# Reshaping a nanobody against a PqqD family protein

The target is a PqqD family protein from Actinomycetes, possibly a single domain of it. The binding site spans helices, a strand and an adjoining loop.

Target sequence: MTDNPELSGDQVPSCRPDVRVRNVRGTFLVAVANNAFELSESAGFIWKHIDGRRSIADIARLLAGEYGIDEEAALLDTKEMFEFLAANGSVRF

Starting nanobody: EVQLVESGGGLVQPGGSLRLSCAASGFTLSGRITIGWVRRAPGKGEELVARIYIKFGITYYADSVKGRFTISADISKNTAYLQMNSLRVEDTAVYYCARSEDPSIFEDDFDIWGQGTLVTVSS

In silico complex, binder last:
Amino acid sequence: MTDNPELSGDQVPSCRPDVRVRNVRGTFLVAVANNAFELSESAGFIWKHIDGRRSIADIARLLAGEYGIDEEAALLDTKEMFEFLAANGSVRF
Amino acid sequence: EVQLVESGGGLVQPGGSLRLSCAASGFTLSGRITIGWVRRAPGKGEELVARIYIKFGITYYADSVKGRFTISADISKNTAYLQMNSLRVEDTAVYYCARSEDPSIFEDDFDIWGQGTLVTVSS
């Protein structure tokens, strides 16, 4: 809890170099060390826009446009997703 | 009162299927909540079989069950499920549903546990 500070929309995520990613019929499988997790469609949309150049806010605006949701709600969801991805060793800032 | 109640266990032949249910009360399956299925067989430690991060539909499966088991949740029914297909004798265990509010998906860090449901796979 206390070692997971709230992320800023200005931060720019990138995939960690030791992560392996597969896309199997539209489902992303993200492998971290000896474990892997699967992303839903909306989580996969966030994942595919990680390029080391887009900020969290940039990705959130793409999410809002794709799913027709409020930009502030999309920003909150996008931050929560990146908190998860960072905590589980798949991304860095 | 916060509770998880499992159901759906029983006796099944190898190659068969079962669907376990985990009904939550006292809290909503939403937000940062993860639900896991942990199994314990006699003489063996606990094994995290599957886990789902409800909000984002992110799932984890142990290698021993990949391709055979599917975890899911139905938020409208406040219930999580474990569909177990192609069951083997070594899947025999008491299966516990458990909750965590920690975003870690690989760790066994659950704070609320159900009472367990017995699954016996025997010919």

All structures and outcomes here are computed, not measured. Numbering runs sequentially along each chain rather than following an antibody scheme. Every change is made to the best design so far, in its binding loops, CDR1 to CDR3.

## Round 1

If the Ile58 to Thr variant were built, would it bind better than the starting design? Probably not; it is predicted to fall far short. In CDR2, Ile58 nestles against the target's Phe37, Leu39, Met81 and Phe84. Smaller, polar threonine probably suits this greasy patch poorly, and the variant cannot be placed reliably.

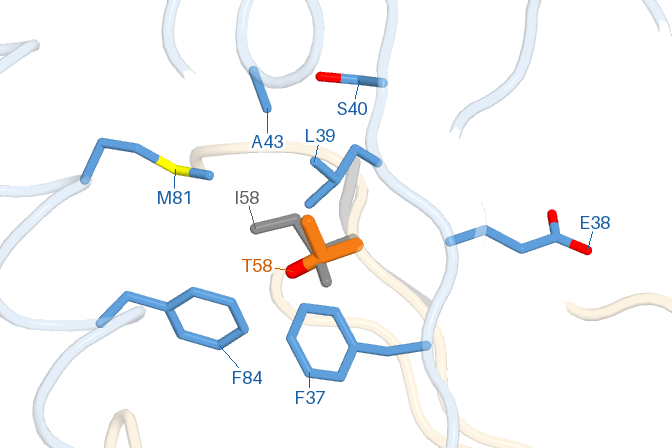
Ile58 to Thr, with the old side chain gray, the new one orange and target residues, including Phe37, Leu39, Met81 and Phe84, blue. In every panel, a dashed line is a polar contact in that particular model; a bond that most other predictions lack is treated as absent in the text.

## Round 2

Does Ile105 to His leave binding intact? Yes, predicted binding is essentially untouched. In CDR3, Ile105 touches the target's Phe84 and makes a backbone hydrogen bond to Asn88. Histidine holds no steady contact, and binder Phe56 loses its bond to target Ser40, but binder Phe106 reaches Phe84, perhaps compensating. Isoleucine stays.

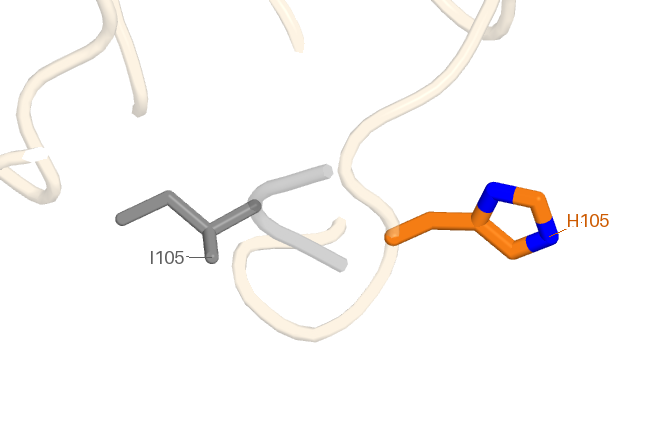
Ile105 to His, with the old binder laid onto the new pose and no target residue close enough to draw.

## Round 3

Does Phe56 to Asn make this a better binder? No, a far worse one is predicted, with no dependable pose. The CDR2 ring lies against the target's Asp77, Glu80 and Met81, and asparagine is probably too small and polar to cover that helical surface.

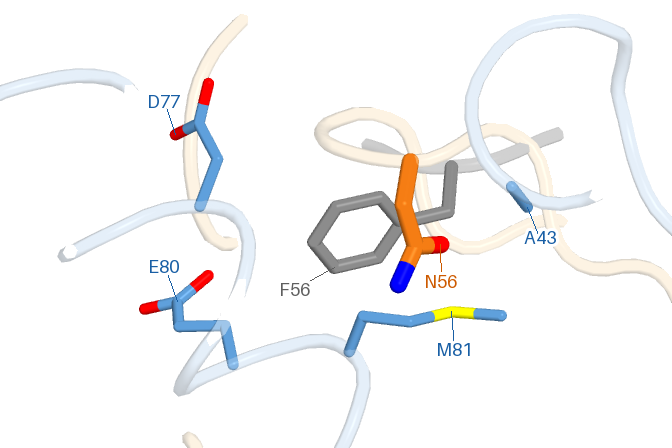
Phe56 to Asn beside target Ala43, Asp77, Glu80 and Met81.

## Round 4

Would Gly57 to Lys with Ile58 to Asn hold the target more firmly? No, far less firmly in the prediction, which finds no convincing placement. Gly57 only grazes the target's Glu38, Leu39 and Ser40. Losing hydrophobic Ile58 could explain the drop, but the two effects cannot be separated.

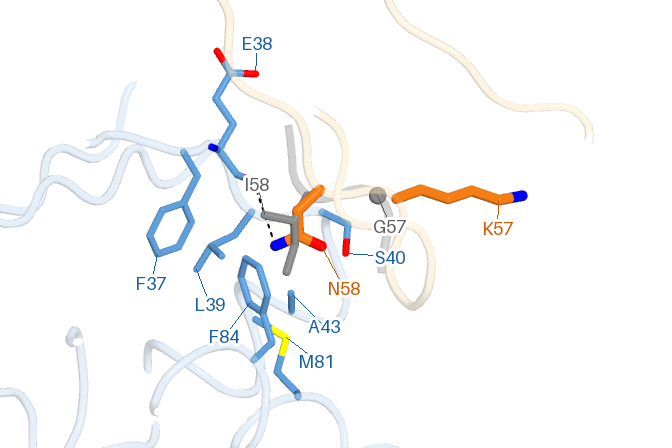
Gly57 to Lys and Ile58 to Asn near target Phe37 through Ser40, Met81 and Phe84.

## Round 5

If built, would the Pro103 to Leu variant beat the best design so far? Most likely, yes, by a large predicted margin, and the change is kept. Both CDR3 residues touch the target's Phe84 and bond to Asn88 through the backbone, while binder Ile105 now also rests against Asn88. Leucine may fit the surface better or free the loop to settle.

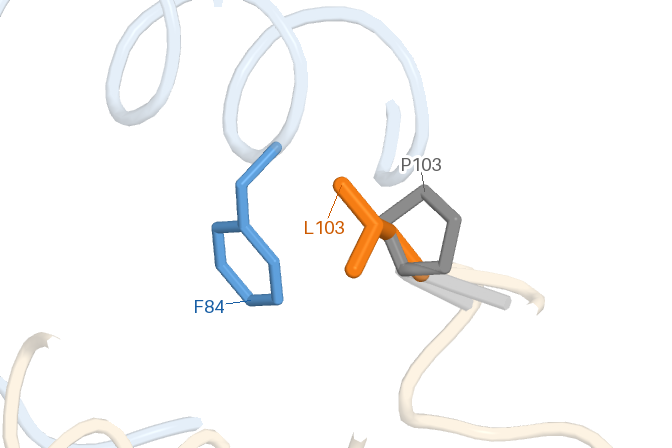
Pro103 to Leu beside target Phe84.

## Round 6

Do Ser104 to Tyr and Glu107 to Gly leave binding intact? Yes, and they improve predicted binding, so both carry forward. Tyrosine leans on the target's Asn88, which serine only brushed, while position 107 has no lasting contact either way. The added packing may help, though neither change is tested alone.

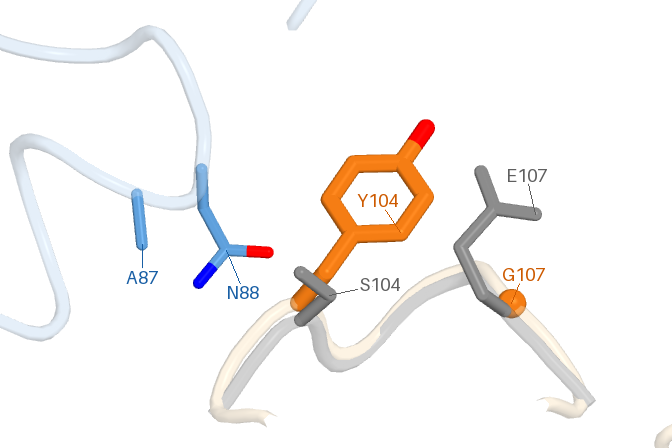
Ser104 to Tyr and Glu107 to Gly with target Ala87 and Asn88.

## Round 7

Does Tyr53 to Ile make a better binder? No, a much worse one, by prediction. This CDR2 position still touches target Phe84, but binder Leu103 no longer does. Binder Phe56 also loses target Asp77, and binder Gly57 loses the backbone hydrogen bond it now makes with target Ser40. The tyrosine ring may help seat both loops.

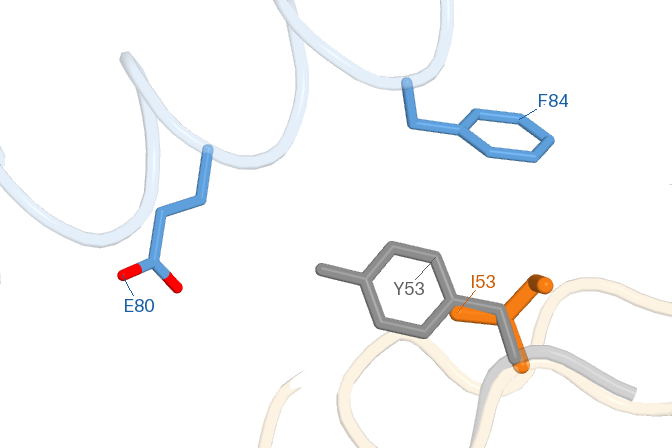
Tyr53 to Ile beside target Glu80 and Phe84.

## Round 8

Does Tyr53 to Val leave the target bound more firmly? No, the modelled hold is weaker. Valine keeps target Phe84 but sheds the same neighbouring contacts as isoleucine. Binder Leu103 and Phe106 gain contact with target Ala87 and Asn88, respectively, which may soften the loss.

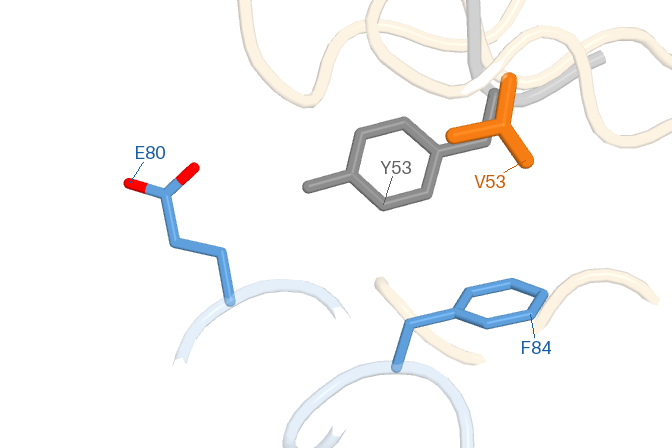
Tyr53 to Val beside target Glu80 and Phe84.

## Round 9

Would a variant with Arg32 to Tyr and Tyr53 to His outdo the best design so far? Probably not; it is expected to fall far short, and its pose is uncertain. It gives up both CDR1's salt bridge to target Glu83 and the tyrosine resting on target Phe84. Either loss could matter.

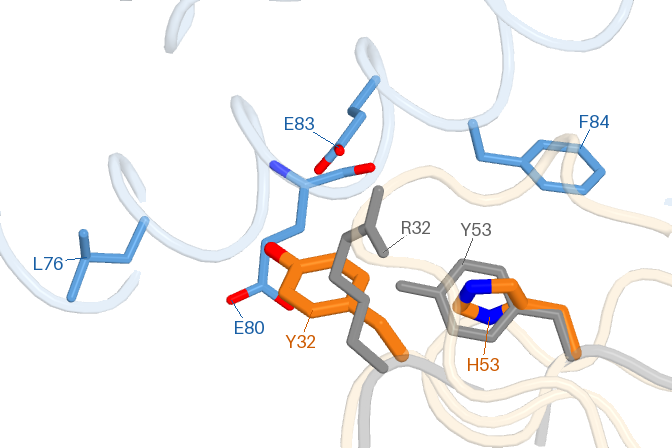
Arg32 to Tyr and Tyr53 to His, laid onto the earlier pose, near target Glu80, Glu83 and Phe84.

## Round 10

Does binding survive Arg32 to Asn and Leu103 to Pro intact? No, predicted binding is badly impaired. Asparagine loses the salt bridge to target Glu83, and proline touches target Ala87 instead of Glu83 and Phe84. Since proline already fared far worse than leucine, the salt bridge's share is unclear.

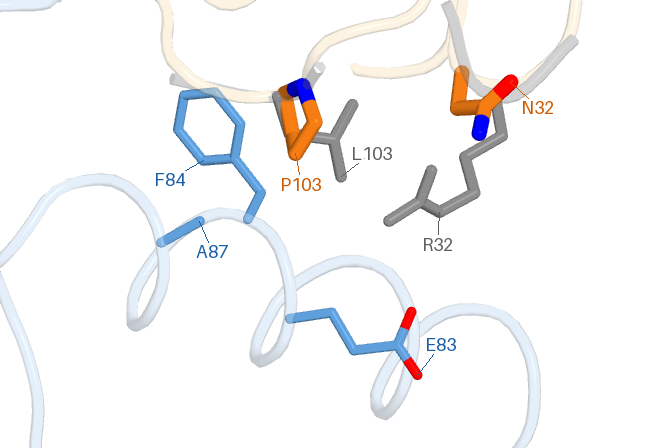
Arg32 to Asn and Leu103 to Pro with target Glu83, Phe84 and Ala87.

## Round 11

Does Tyr53 to Leu improve the binder? No, it is predicted to worsen it. Leucine still meets target Phe84, but binder Gly57 again loses its bond to target Ser40. Hydrophobic character alone seems unable to replace tyrosine.

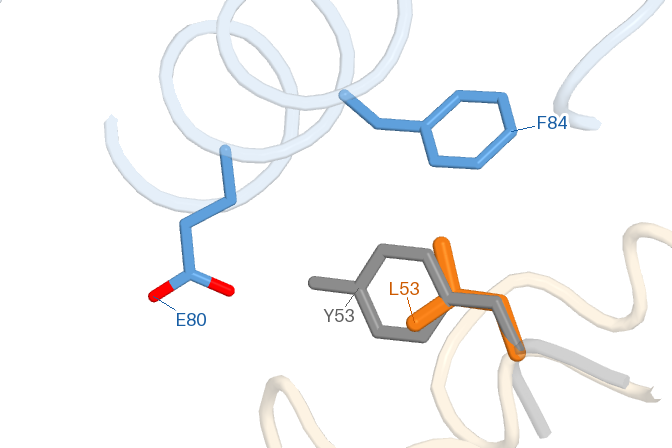
Tyr53 to Leu beside target Glu80 and Phe84.

## Round 12

Might Gly57 to Leu with Leu103 to Phe grip the target more firmly? No, less firmly, as computed. Phenylalanine keeps leucine's contacts and adds target Ala87, but position 57 loses its backbone bond to target Ser40. Glycine may allow a closer approach, though neither change is isolated.

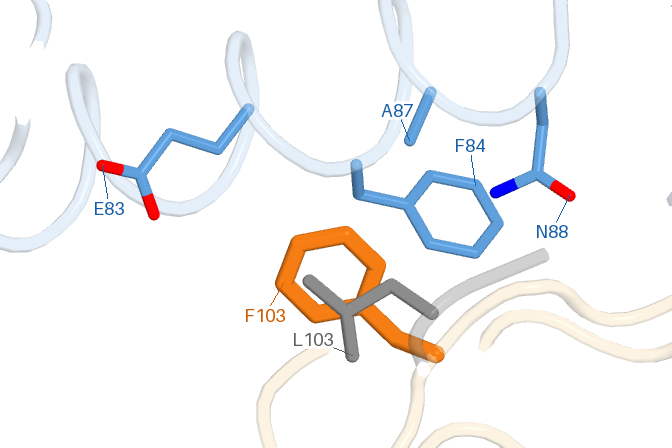
Leu103 to Phe among target Glu83, Phe84, Ala87 and Asn88.

## Round 13

If built, would the Ile105 to Val variant beat the best design so far? Probably not; its predicted binding falls short. Isoleucine by now lies against the target's Phe37, Phe84 and Asn88. Shorter valine retains only Phe84 and the backbone bond to Asn88. Histidine was tolerated earlier, so reach here may matter only in the altered CDR3.

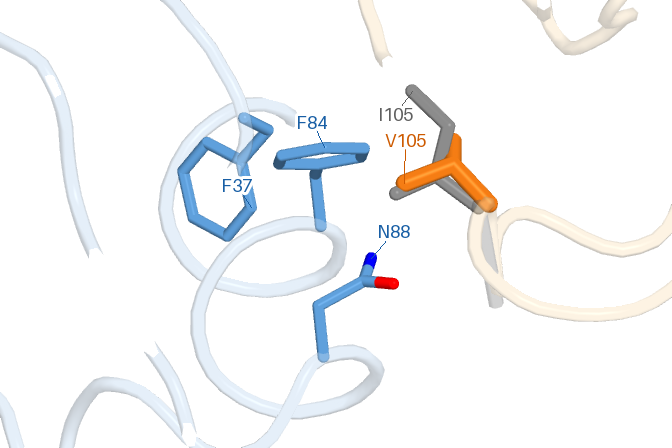
Ile105 to Val beside target Phe37, Phe84 and Asn88.

## Round 14

Do Ile58 to Tyr and Leu103 to Gln preserve binding? No, they sharply impair predicted binding, and no trustworthy pose emerges. Tyrosine may crowd the patch around target Phe37 and Leu39, while glutamine offers target Phe84 a more polar partner. Either could be responsible.

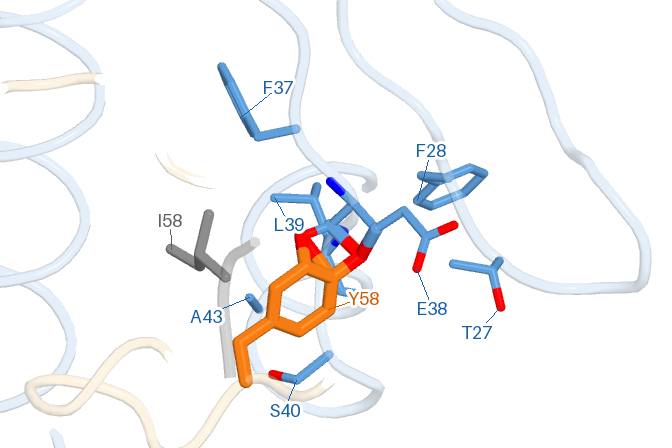
Ile58 to Tyr near target Phe28, Phe37, Leu39 and Ala43.

## Round 15

Does Ile58 to Trp make a better binder? No, the prediction is a far worse one that cannot be docked with confidence. Tryptophan is hydrophobic but bulky, suggesting that the space among target Phe37, Leu39, Met81 and Phe84 selects for shape as well as greasiness.

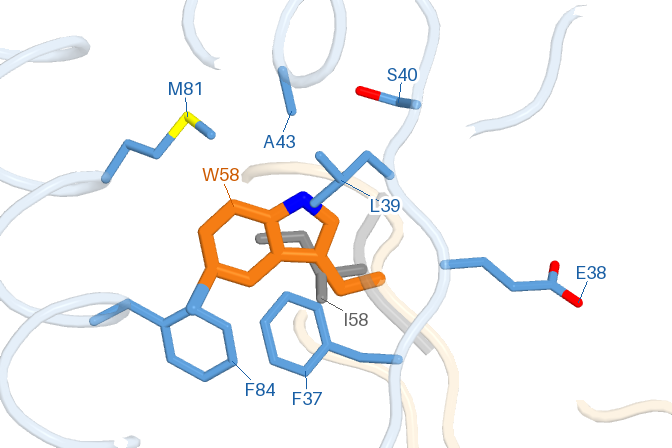
Ile58 to Trp among target Phe37, Leu39, Met81 and Phe84.

## Round 16

Would Leu103 to Lys leave the target more firmly bound? No, far less firmly in the model, with no settled pose. Leucine rests on target Glu83 and Phe84. Despite the nearby acid, a charged lysine probably replaces that nonpolar packing poorly.

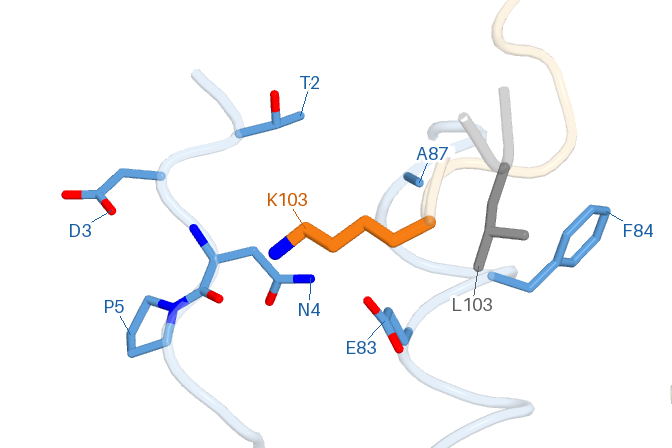
Leu103 to Lys, laid onto the earlier pose, near target Glu83, Phe84 and Ala87.

## Round 17

If the Ile54 to Pro variant were built, would it beat the best design so far? Most likely, yes; predicted binding improves, and proline is kept. Neither residue steadily touches the target, but binder Arg32 and Tyr53 now press against target Glu80, and Tyr53 hydrogen bonds to it. Proline's restricted backbone may position these neighbours.

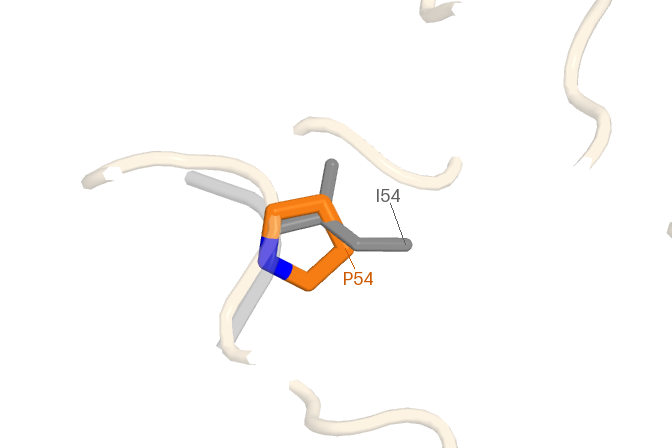
Ile54 to Pro, with no target residue close enough to draw.

## What does this target want from a binder?

The best design overall carries Ile54 to Pro, Pro103 to Leu, Ser104 to Tyr and Glu107 to Gly. It ranks far above the start, with a confidently predicted interface.

Final sequence: EVQLVESGGGLVQPGGSLRLSCAASGFTLSGRITIGWVRRAPGKGEELVARIYPKFGITYYADSVKGRFTISADISKNTAYLQMNSLRVEDTAVYYCARSEDLYIFGDDFDIWGQGTLVTVSS

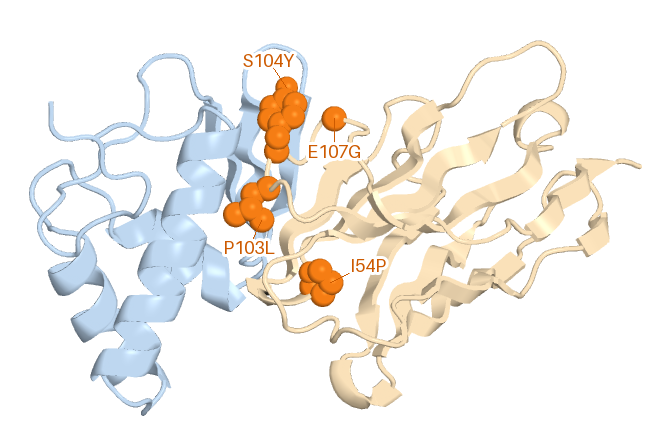
The final complex, with the target pale blue, the binder pale orange and side chains that differ from the start as orange spheres.

The predictions favor a closely fitted hydrophobic centre, with binder Ile58 against target Phe37, Leu39, Met81 and Phe84, flanked by aromatic Tyr53 and Phe56. Binder Gly57 and Thr59 pair backbone to backbone with target Ser40 and Glu38, while Pro54 seems to help indirectly. Positive side chains meet the acidic helix: binder Lys55 pairs with target Asp77 and Glu80, and binder Arg32 with target Glu83, though neither is tested alone.

In CDR3, the predictions favor nonpolar Leu103 and Ile105, which cover target Phe84 and bond to Asn88 through their backbones, along with Tyr104 and Gly107 as a pair. They argue against polar or oversized residues at binder position 58, a small polar one at 56, aliphatic replacements at 53, proline or lysine at 103, and shortening 105 to valine.